The target is chorismate mutase from an unclassified member of the Cyanobacteriota, and the binder is a nanobody. Residues are numbered sequentially along each chain.

Target sequence: MSPPYIAPLRAVRGAITLDTDSPKAMAEAVGELVGSLMRQNHIDAADIVSAFFTVTADITQANPATAIRLVRPDWQHVPMLCSQEPQIQGGLELCVRVLLQWYERMDHQVPSPTPLQGAVPVYLKGASRLRPDLT
Starting nanobody, the first parent: QVQLVESGGGLVRTGGSLRLSCAASGSISSNDAMKWYRQAPGLQREWIATIYSGGFVKYASSVEGRFTGSRENEETVYLYLNNLEPEDTAVYYCEVLVLATRLVYWGQGTQVTVSS

Predicted complex (target, then binder):
Amino acid sequence: MSPPYIAPLRAVRGAITLDTDSPKAMAEAVGELVGSLMRQNHIDAADIVSAFFTVTADITQANPATAIRLVRPDWQHVPMLCSQEPQIQGGLELCVRVLLQWYERMDHQVPSPTPLQGAVPVYLKGASRLRPDLT
Amino acid sequence: QVQLVESGGGLVRTGGSLRLSCAASGSISSNDAMKWYRQAPGLQREWIATIYSGGFVKYASSVEGRFTGSRENEETVYLYLNNLEPEDTAVYYCEVLVLATRLVYWGQGTQVTVSS
């Protein structure tokens, strides 16, 4: 019987913009954003501690937390909240952001040698303007 | 503390089938997904399947279509191994990450041996 070990906590942010304020556009956008975050960070939904979404005030037709459960069956039990982000002049329109926290597993992967290098953030569509350094 | 006990391994001929069981004891939540791994001699441990509390199961591409996972309750999962090949010979482990404590537990494993 192997001894238990402690999984380190990791966190990452991402954002994407919608083409239009609709339930379909929301489902496509959060599916793409979450899918990219999970792939690039090797995240299993089973290991997600929480996801916190924000939307800009111009998004009124769909909740990103509801939308992601419709397109990802592995997210059914992920604890989620969604809030409206502050309205700041010059901010992006139709923007969804997420803060994702998960436990990292020792899964026969080569351990990261860079303890300061966190997760890989993802900024898509119009949100890529927030982090042009990430391309 | 959580203890995981795998069972149901054995010797089987190519094309045969087995049912593996993993029973957990201790504080496990319905939100704690249970996973199956295997390790063949001289190889790294390989993820096989994740069985979510809602009954959804995700599979590694190497076993999809041949292996089926299911969850009886919060503490017990199964892995049905069908159309076994000699390359499926390994020790099969279950694992759980308990979200409330962030501790990862492994069972002792159960040996599956597929003979030609």
């Amino acid at each position: 019987m192997s001894p238990p070990y402690i999984a380190p906590l990791r966190a990452v942010r991402g954002a994407i913009t919608l083409d239009t304020d609709s339930p379909k556009a929301m489902a496509e956008a959060v599916g793409e954003l979450v899918g990219s975050l999970m792939r690039q960070n090797h995240i299993d939904a089973a290991d997600i501690v929480s996801a916190f979404f924000t939307v800009t005030a111009d998004i009124t037709q769909a909740n990103p937390a509801t939308a992601i459960r419709l397109v990802r069956p592995d997210w059914q039990h992920v604890p989620m909240l969604c809030s409206q982000e502050p309205q700041i002049q010059g901010g992006l329109e139709l923007c969804v952001r997420v803060l994702l926290q998960w436990y990292e597993r020792m899964d026969h992967q080569v351990p990261s040698p860079t303890p300061l290098q966190g997760a890989v953030p993802v900024y898509l569509k119009g949100a890529s303007r927030l982090r042009p350094d990430l391309t | 503390q959580v203890q995981l006990v795998e069972s149901g391994g054995g010797l089987v001929r190519t094309g045969g089938s087995l049912r593996l069981s993993c029973a957990a004891s201790g504080s496990i939540s319905s939100n704690d997904a249970m996973k199956w791994y295997r390790q063949a001699p001289g190889l790294q441990r390989e993820w096989i399947a994740t069985i979510y509390s809602g009954g959804f199961v995700k599979y590694a591409s190497s076993v999809e279509g041949r292996f089926t996972g299911s969850r009886e309750n919060e503490e017990t999962v199964y892995l049905y191994l069908n159309n076994l090949e000699p390359e499926d010979t390994a020790v099969y482990y279950c694992e759980v990450l308990v979200l409330a404590t962030r501790l990862v537990y492994w069972g002792q494993g159960t040996q599956v041996t597929v003979s030609s």

The structures and binding effects described here are all computed from models; none has been measured in an experiment.

## V96I

Problem: Val96 sits in the binder's CDR3 loop, where it only just reaches the target's Arg105. The replacement, isoleucine, is slightly larger and equally nonpolar. After V96I, how well does this binder bind?

Solution: Probably about as well as before, so the parent is unchanged. In the model, Ile96 makes the same marginal contact with Arg105. The likely reason is that a little extra nonpolar bulk has almost nothing to act on here.

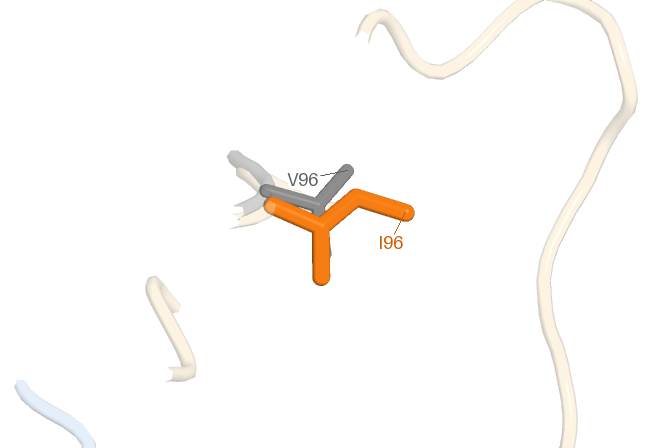
V96I, with the old side chain in gray and the new one in orange; the target's residues, blue in these close-ups, are all too far away to be drawn. Throughout, dashed lines are the polar contacts of just the one model drawn; a bond that most other predictions lack is treated as absent in the text.

## A33I

Problem: Ala33, in the binder's CDR1, is a small residue resting against the target's Ala46. The replacement puts a much bulkier nonpolar side chain in its place. Is the A33I variant a poorer binder of the target than the running best?

Solution: Yes, a poorer binder, according to the prediction, and Ala33 stays in the parent. The model doesn't place Ile33 reliably, so its contacts can't be read. One plausible inference is that there is little room for a larger side chain beside Ala46.

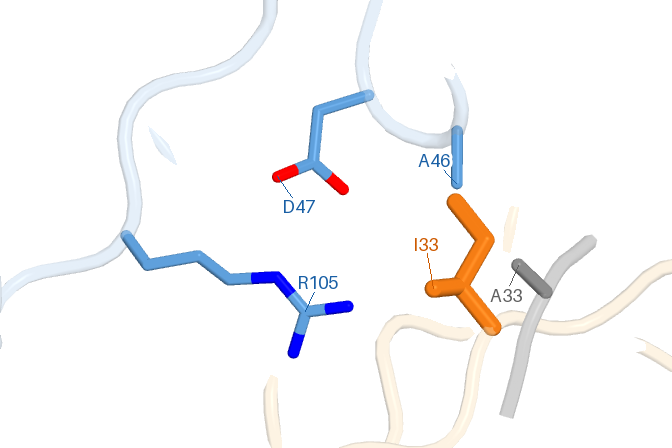
A33I, shown with the target's Ala46, Asp47 and Arg105.

## V104A

Problem: Val104, in CDR3, pairs backbone to backbone with the target's Tyr5 through a hydrogen bond, and its side chain packs against the same tyrosine. Alanine is smaller but still nonpolar. Would V104A help or hurt the interaction with the target?

Solution: Neither, really; the predicted binding is about the same, and the parent keeps valine. Ala104 retains both the backbone hydrogen bond and some packing on Tyr5. Elsewhere, the binder's Glu95 gains a hydrogen bond to Tyr5. The retained contacts probably explain why trimming the side chain costs so little.

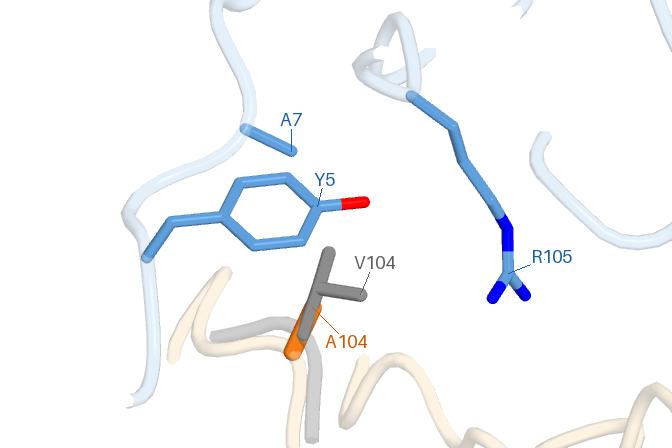
V104A, shown with the target's Tyr5, Ala7 and Arg105.

## R102V

Problem: Arg102, in CDR3, is busy. It packs on the target's Ile6 and Tyr103, shares a backbone-to-backbone hydrogen bond with Ala7, and its side chain also hydrogen-bonds to Ala7's backbone. Valine is shorter and uncharged. Would the R102V variant bind the target better or worse than the running best?

Solution: Worse than the parent, by prediction, so Arg102 stays. Val102 has no dependable position in the model, which leaves its new contacts unknown. Still, valine has no polar side-chain group, so it can't replace arginine's side-chain hydrogen bond, and that is a likely part of the loss.

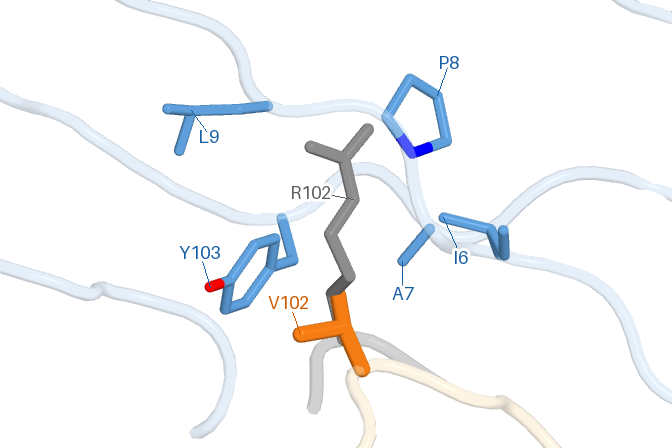
R102V, shown with the target's Ile6, Ala7, Pro8, Leu9 and Tyr103.

## F56W

Problem: Phe56, in CDR2, lies against the target's Pro73 and Asp74. The replacement exchanges one aromatic side chain for a larger one. Does the F56W variant still hold onto the target as well as before?

Solution: Yes, just as well, the model suggests, and the parent keeps phenylalanine. Trp56 packs on the same two residues. The larger ring seems to do the same job without reaching anything new.

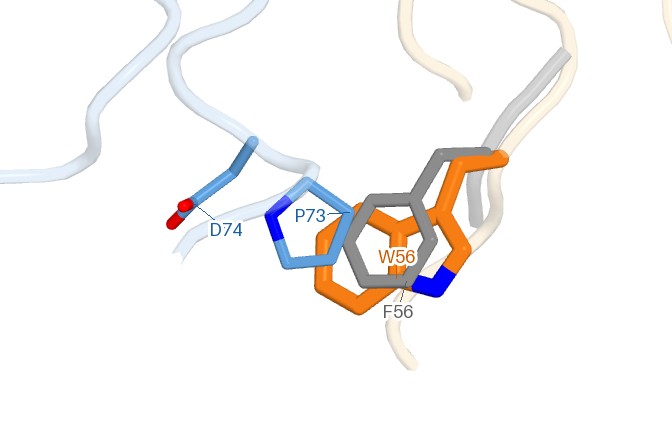
F56W, shown with the target's Pro73 and Asp74.

## R102I

Problem: This variant returns to Arg102, with its packing on the target's Ile6 and Tyr103 and its backbone and side-chain hydrogen bonds to Ala7. Isoleucine offers more nonpolar surface than valine, but no charge. Would R102I make the binder better?

Solution: Probably not; it looks worse, and the parent keeps its arginine. Ile102, too, lacks a reliable modeled position. Since isoleucine also has no polar side-chain group, the missing side-chain hydrogen bond to Ala7 is again a reasonable suspect.

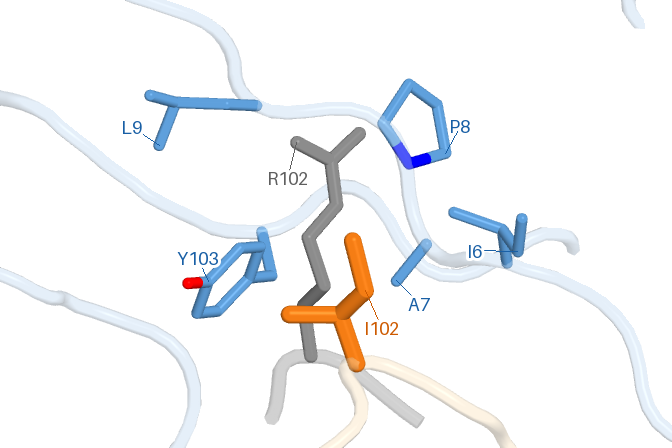
R102I, shown with the target's Ile6, Ala7, Pro8, Leu9 and Tyr103.

## K35E

Problem: Lys35, in CDR1, forms salt bridges with the target's Asp44 and Asp47, yet it also packs against Arg105, which carries the same positive charge. Glutamate reverses the sign. After K35E, how well does this binder bind?

Solution: Probably about as well as before; the parent retains Lys35. Glu35 packs on Arg105 and forms a salt bridge with it, but now sits near the like charges of Asp44 and Asp47. The gain and the cost appear to have changed places, which would fit a nearly even result.

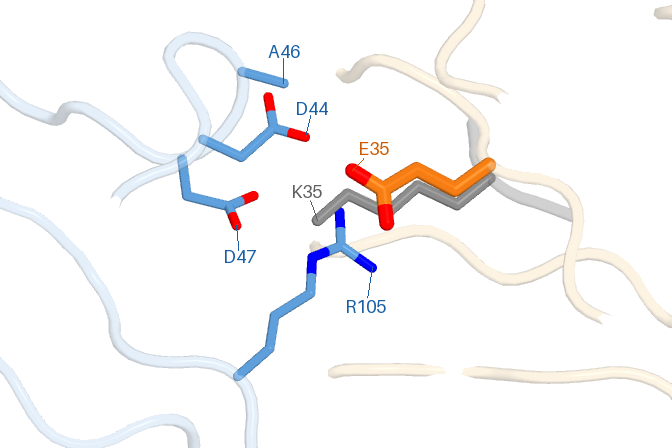
K35E, shown with the target's Asp44, Ala46, Asp47 and Arg105.

## S53D

Problem: Ser53, in CDR2, hydrogen-bonds to the target's His77. Aspartate is a little larger and negatively charged. Is the S53D variant a poorer binder of the target than the running best?

Solution: No, an equivalent binder, as far as the prediction can tell, and serine stays in the parent. Asp53 packs on His77 and hydrogen-bonds to it through its own backbone. Contact with the histidine survives in a different form, which may be why little changes.

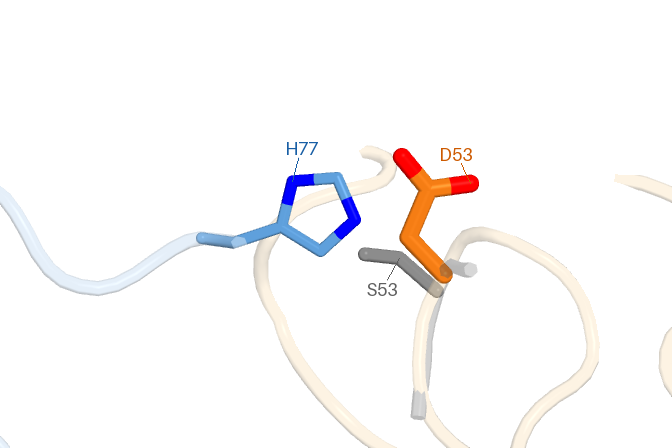
S53D, shown with the target's His77.

## G54N

Problem: Gly54, the next residue along CDR2, has no side chain and makes only marginal contact with the target's His77. Asparagine adds a small polar group. Would G54N help or hurt the interaction with the target?

Solution: Neither, really: predicted binding is about the same, and the parent keeps glycine. Asn54 does pack on His77, so there is a new contact without a visible benefit. The contacts alone don't show what offsets it.

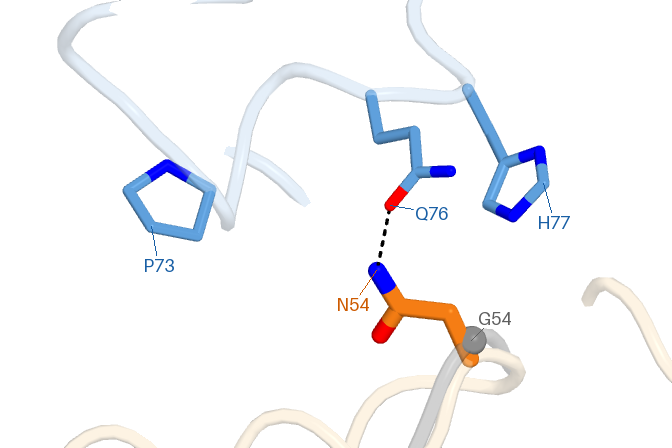
G54N, shown with the target's Pro73, Gln76 and His77.

## L99R

Problem: Leu99, in CDR3, packs on the target's Tyr103 and hydrogen-bonds to it through the binder's backbone. Arginine is longer, polar and positively charged. Would the L99R variant bind the target better or worse than the running best?

Solution: Better than the parent, by prediction, so L99R is carried forward. The contacts with Tyr103 give way to hydrogen bonds from Arg99's side chain to the backbone of Ala46 and Ile48. A long polar side chain probably suits this spot because it can reach exposed backbone that leucine can't bond to.

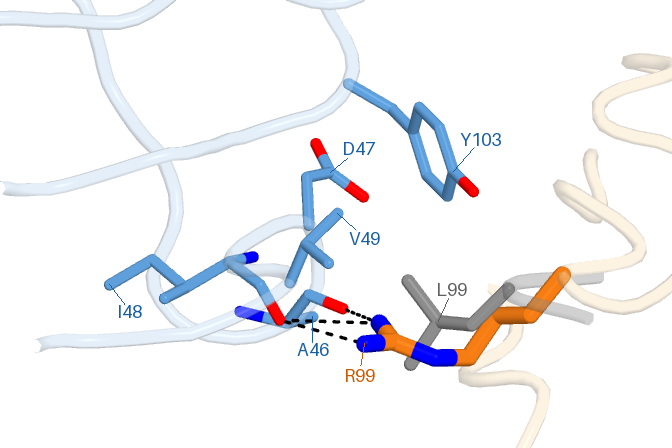
L99R, shown with the target's Ala46, Asp47, Ile48, Val49 and Tyr103.

## R102E

Problem: The parent now carries Arg99, and the position in question is again Arg102, which packs on the target's Ile6 and Tyr103 and hydrogen-bonds to Ala7 through both backbone and side chain. Glutamate is polar like arginine, but shorter and oppositely charged. Does the R102E variant still hold onto the target as well as before?

Solution: No, it is expected to hold on less well, and Arg102 remains. Glu102 keeps the backbone pairing with Ala7 and the packing on Tyr103, but loses the side-chain hydrogen bond to Ala7 and the packing on Ile6. Those losses probably account for the decline, and suggest that being polar is not enough here.

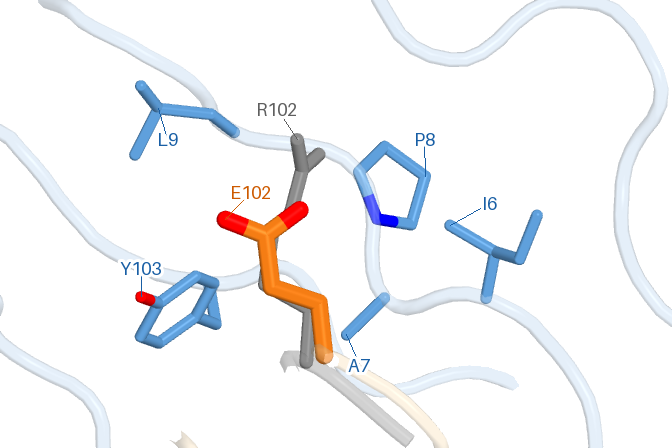
R102E, shown with the target's Ile6, Ala7, Pro8, Leu9 and Tyr103.

## F56I

Problem: Phe56 in CDR2 still packs on the target's Pro73 and Asp74. Isoleucine is nonpolar but lacks the aromatic ring. Would F56I make the binder better?

Solution: Probably not; it looks unchanged, and phenylalanine stays. Ile56 packs on Pro73 but no longer on Asp74. That lost contact seems to matter little, perhaps because a nonpolar side chain gains little from a charged aspartate.

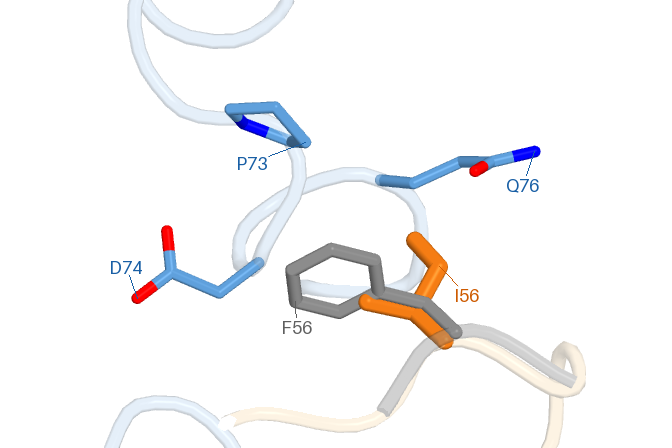
F56I, shown with the target's Pro73, Asp74 and Gln76.

## K35M

Problem: Lys35 in CDR1 still has its salt bridges to the target's Asp44 and Asp47, and still packs on Asp44 and on the like-charged Arg105. Methionine is also long and flexible, but uncharged. After K35M, how well does this binder bind?

Solution: Probably much better than before, so K35M joins L99R in the parent. Met35 gives up the salt bridges but keeps packing on Asp44 and Arg105. Elsewhere, the binder's Leu103 now packs on Pro4 and its Trp106 on Tyr5. A likely reason is that a neutral side chain avoids like-charge repulsion in a spot flanked by both signs.

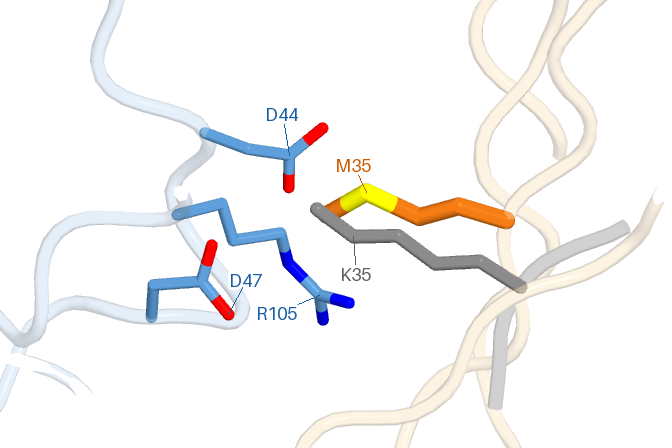
K35M, shown with the target's Asp44, Asp47 and Arg105.

## F56L

Problem: Phe56, packed on the target's Pro73 and Asp74, is now replaced by leucine, another nonpolar side chain without a ring. Is the F56L variant a poorer binder of the target than the running best?

Solution: No, an equivalent binder, the prediction says, and the parent keeps Phe56. Leu56 packs on both Pro73 and Asp74, and the binder's Lys58 gains packing on Asp74. General nonpolar contact, rather than an aromatic ring, seems to be all this position needs.

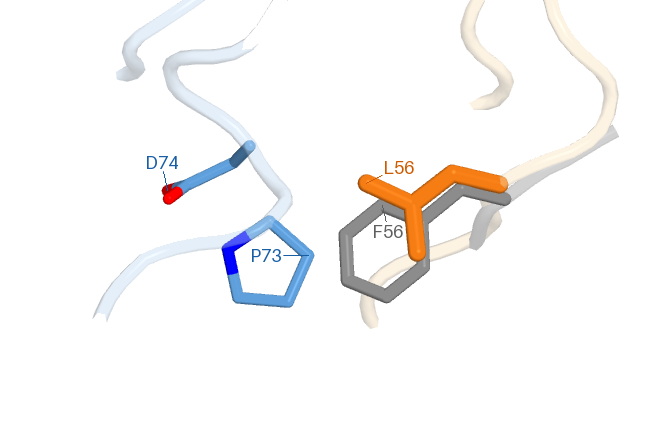
F56L, shown with the target's Pro73 and Asp74.

## V104F

Problem: Val104 in CDR3 pairs with the target's Tyr5 through the backbone and packs on it. Phenylalanine keeps the nonpolar character but is far larger. Would V104F help or hurt the interaction with the target?

Solution: Hurt, and by a large margin in the prediction; Val104 stays. Phe104 keeps its contacts with Tyr5 and adds packing on Arg105, Met106 and His108. Meanwhile, the binder's Arg45 loses its hydrogen bond to the backbone of Met106. The big ring may be crowding its surroundings, though the contacts don't fully explain so large a drop.

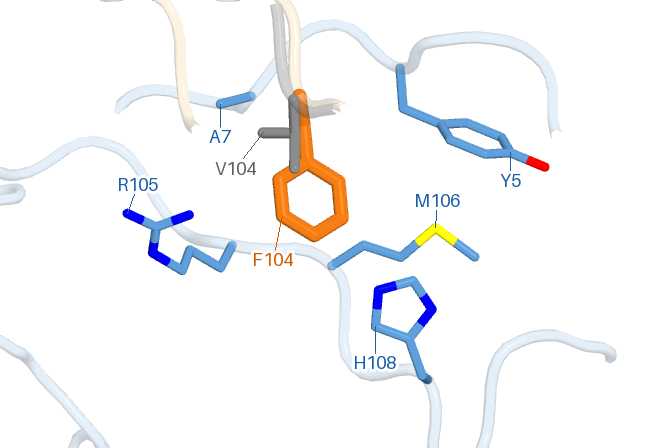
V104F, shown with the target's Tyr5, Ala7, Arg105, Met106 and His108.

## G55R

Problem: Gly55, in CDR2, has no lasting contact with the target. Arginine brings length and a positive charge. Would the G55R variant bind the target better or worse than the running best?

Solution: Neither; the two are predicted to be about the same, and glycine stays. Arg55 finds no steady partner on the target either, which probably explains the flat result.

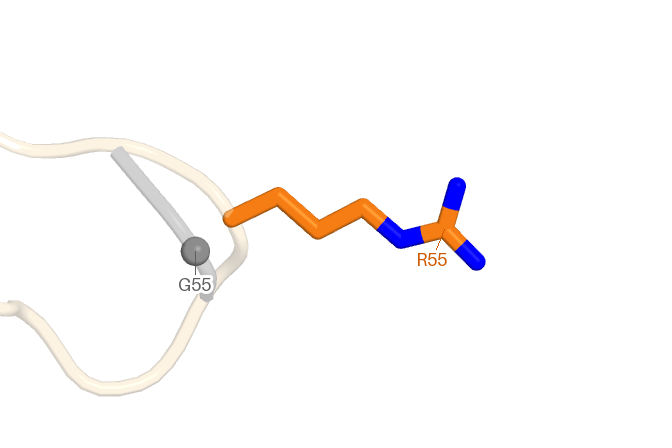
G55R, with no target residue close enough to be drawn.

## Y52Q

Problem: Tyr52, in CDR2, hydrogen-bonds to the target's Asp44 and packs on Ala46 and Asp74. Glutamine is smaller and has no ring, but it is polar. Does the Y52Q variant still hold onto the target as well as before?

Solution: Yes, and even better, by prediction, so Y52Q is carried forward. Gln52 still packs on Ala46, and its side chain hydrogen-bonds to the backbone of Asp74, while the bond to Asp44 is gone. The compact polar side chain perhaps suits this mixed surface better than a bulky ring.

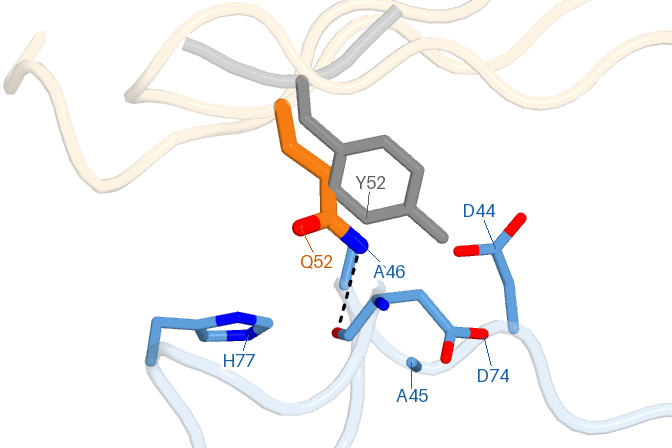
Y52Q, shown with the target's Asp44, Ala45, Ala46, Asp74 and His77.

## The final design

The best design overall is the last parent, which combines L99R, K35M and Y52Q. It is predicted to bind far better than the starting nanobody.

Final nanobody: QVQLVESGGGLVRTGGSLRLSCAASGSISSNDAMMWYRQAPGLQREWIATIQSGGFVKYASSVEGRFTGSRENEETVYLYLNNLEPEDTAVYYCEVLVRATRLVYWGQGTQVTVSS

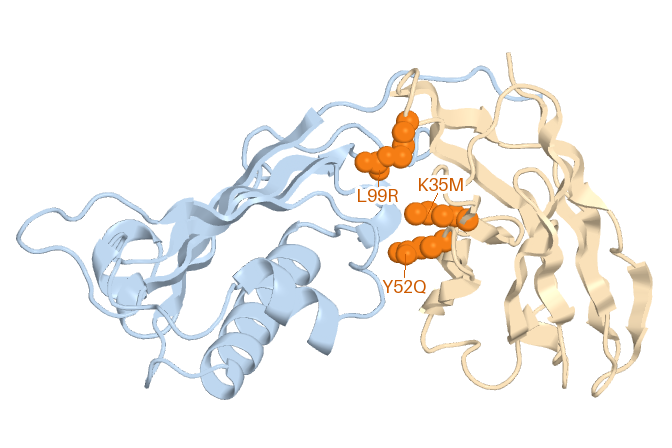
The whole final complex, with the target in pale blue, the binder in pale orange, and the side chains that differ from the start as orange spheres.

## What this target wants from a binder

The predictions favor a CDR3 that lies along the target's Tyr5 to Ala7 stretch and Tyr103. Position 102 calls for arginine: valine, isoleucine and glutamate are all predicted to be worse, and none is modeled making arginine's side-chain hydrogen bond to Ala7. Position 104 wants a small nonpolar residue. Valine and alanine look equivalent, while phenylalanine is much worse. At position 99, a long polar arginine that reaches the backbone of Ala46 and Ile48 is favored over leucine.

Around Asp44, Asp47 and Arg105, the predictions favor a long, neutral side chain at position 35. Lysine and glutamate each satisfy one charge and offend the other; methionine avoids the conflict. Nearby, position 33 should stay small, and position 52 favors glutamine over tyrosine.

Position 56 accepts phenylalanine, tryptophan, leucine or isoleucine against Pro73, so there is little to gain there. The changes tried at 53, 54, 55 and 96 also made no clear difference. New contacts at an interface's edge are not necessarily improvements.

Some modeled contacts in the final design were never tested by replacement, including the salt bridges from the binder's Glu95 to Arg105 and from its Arg45 to Asp107. They look worth keeping, but their importance is an assumption. What to avoid is clearer: bulk at 33 or 104, loss of arginine at 102, and a charge at 35.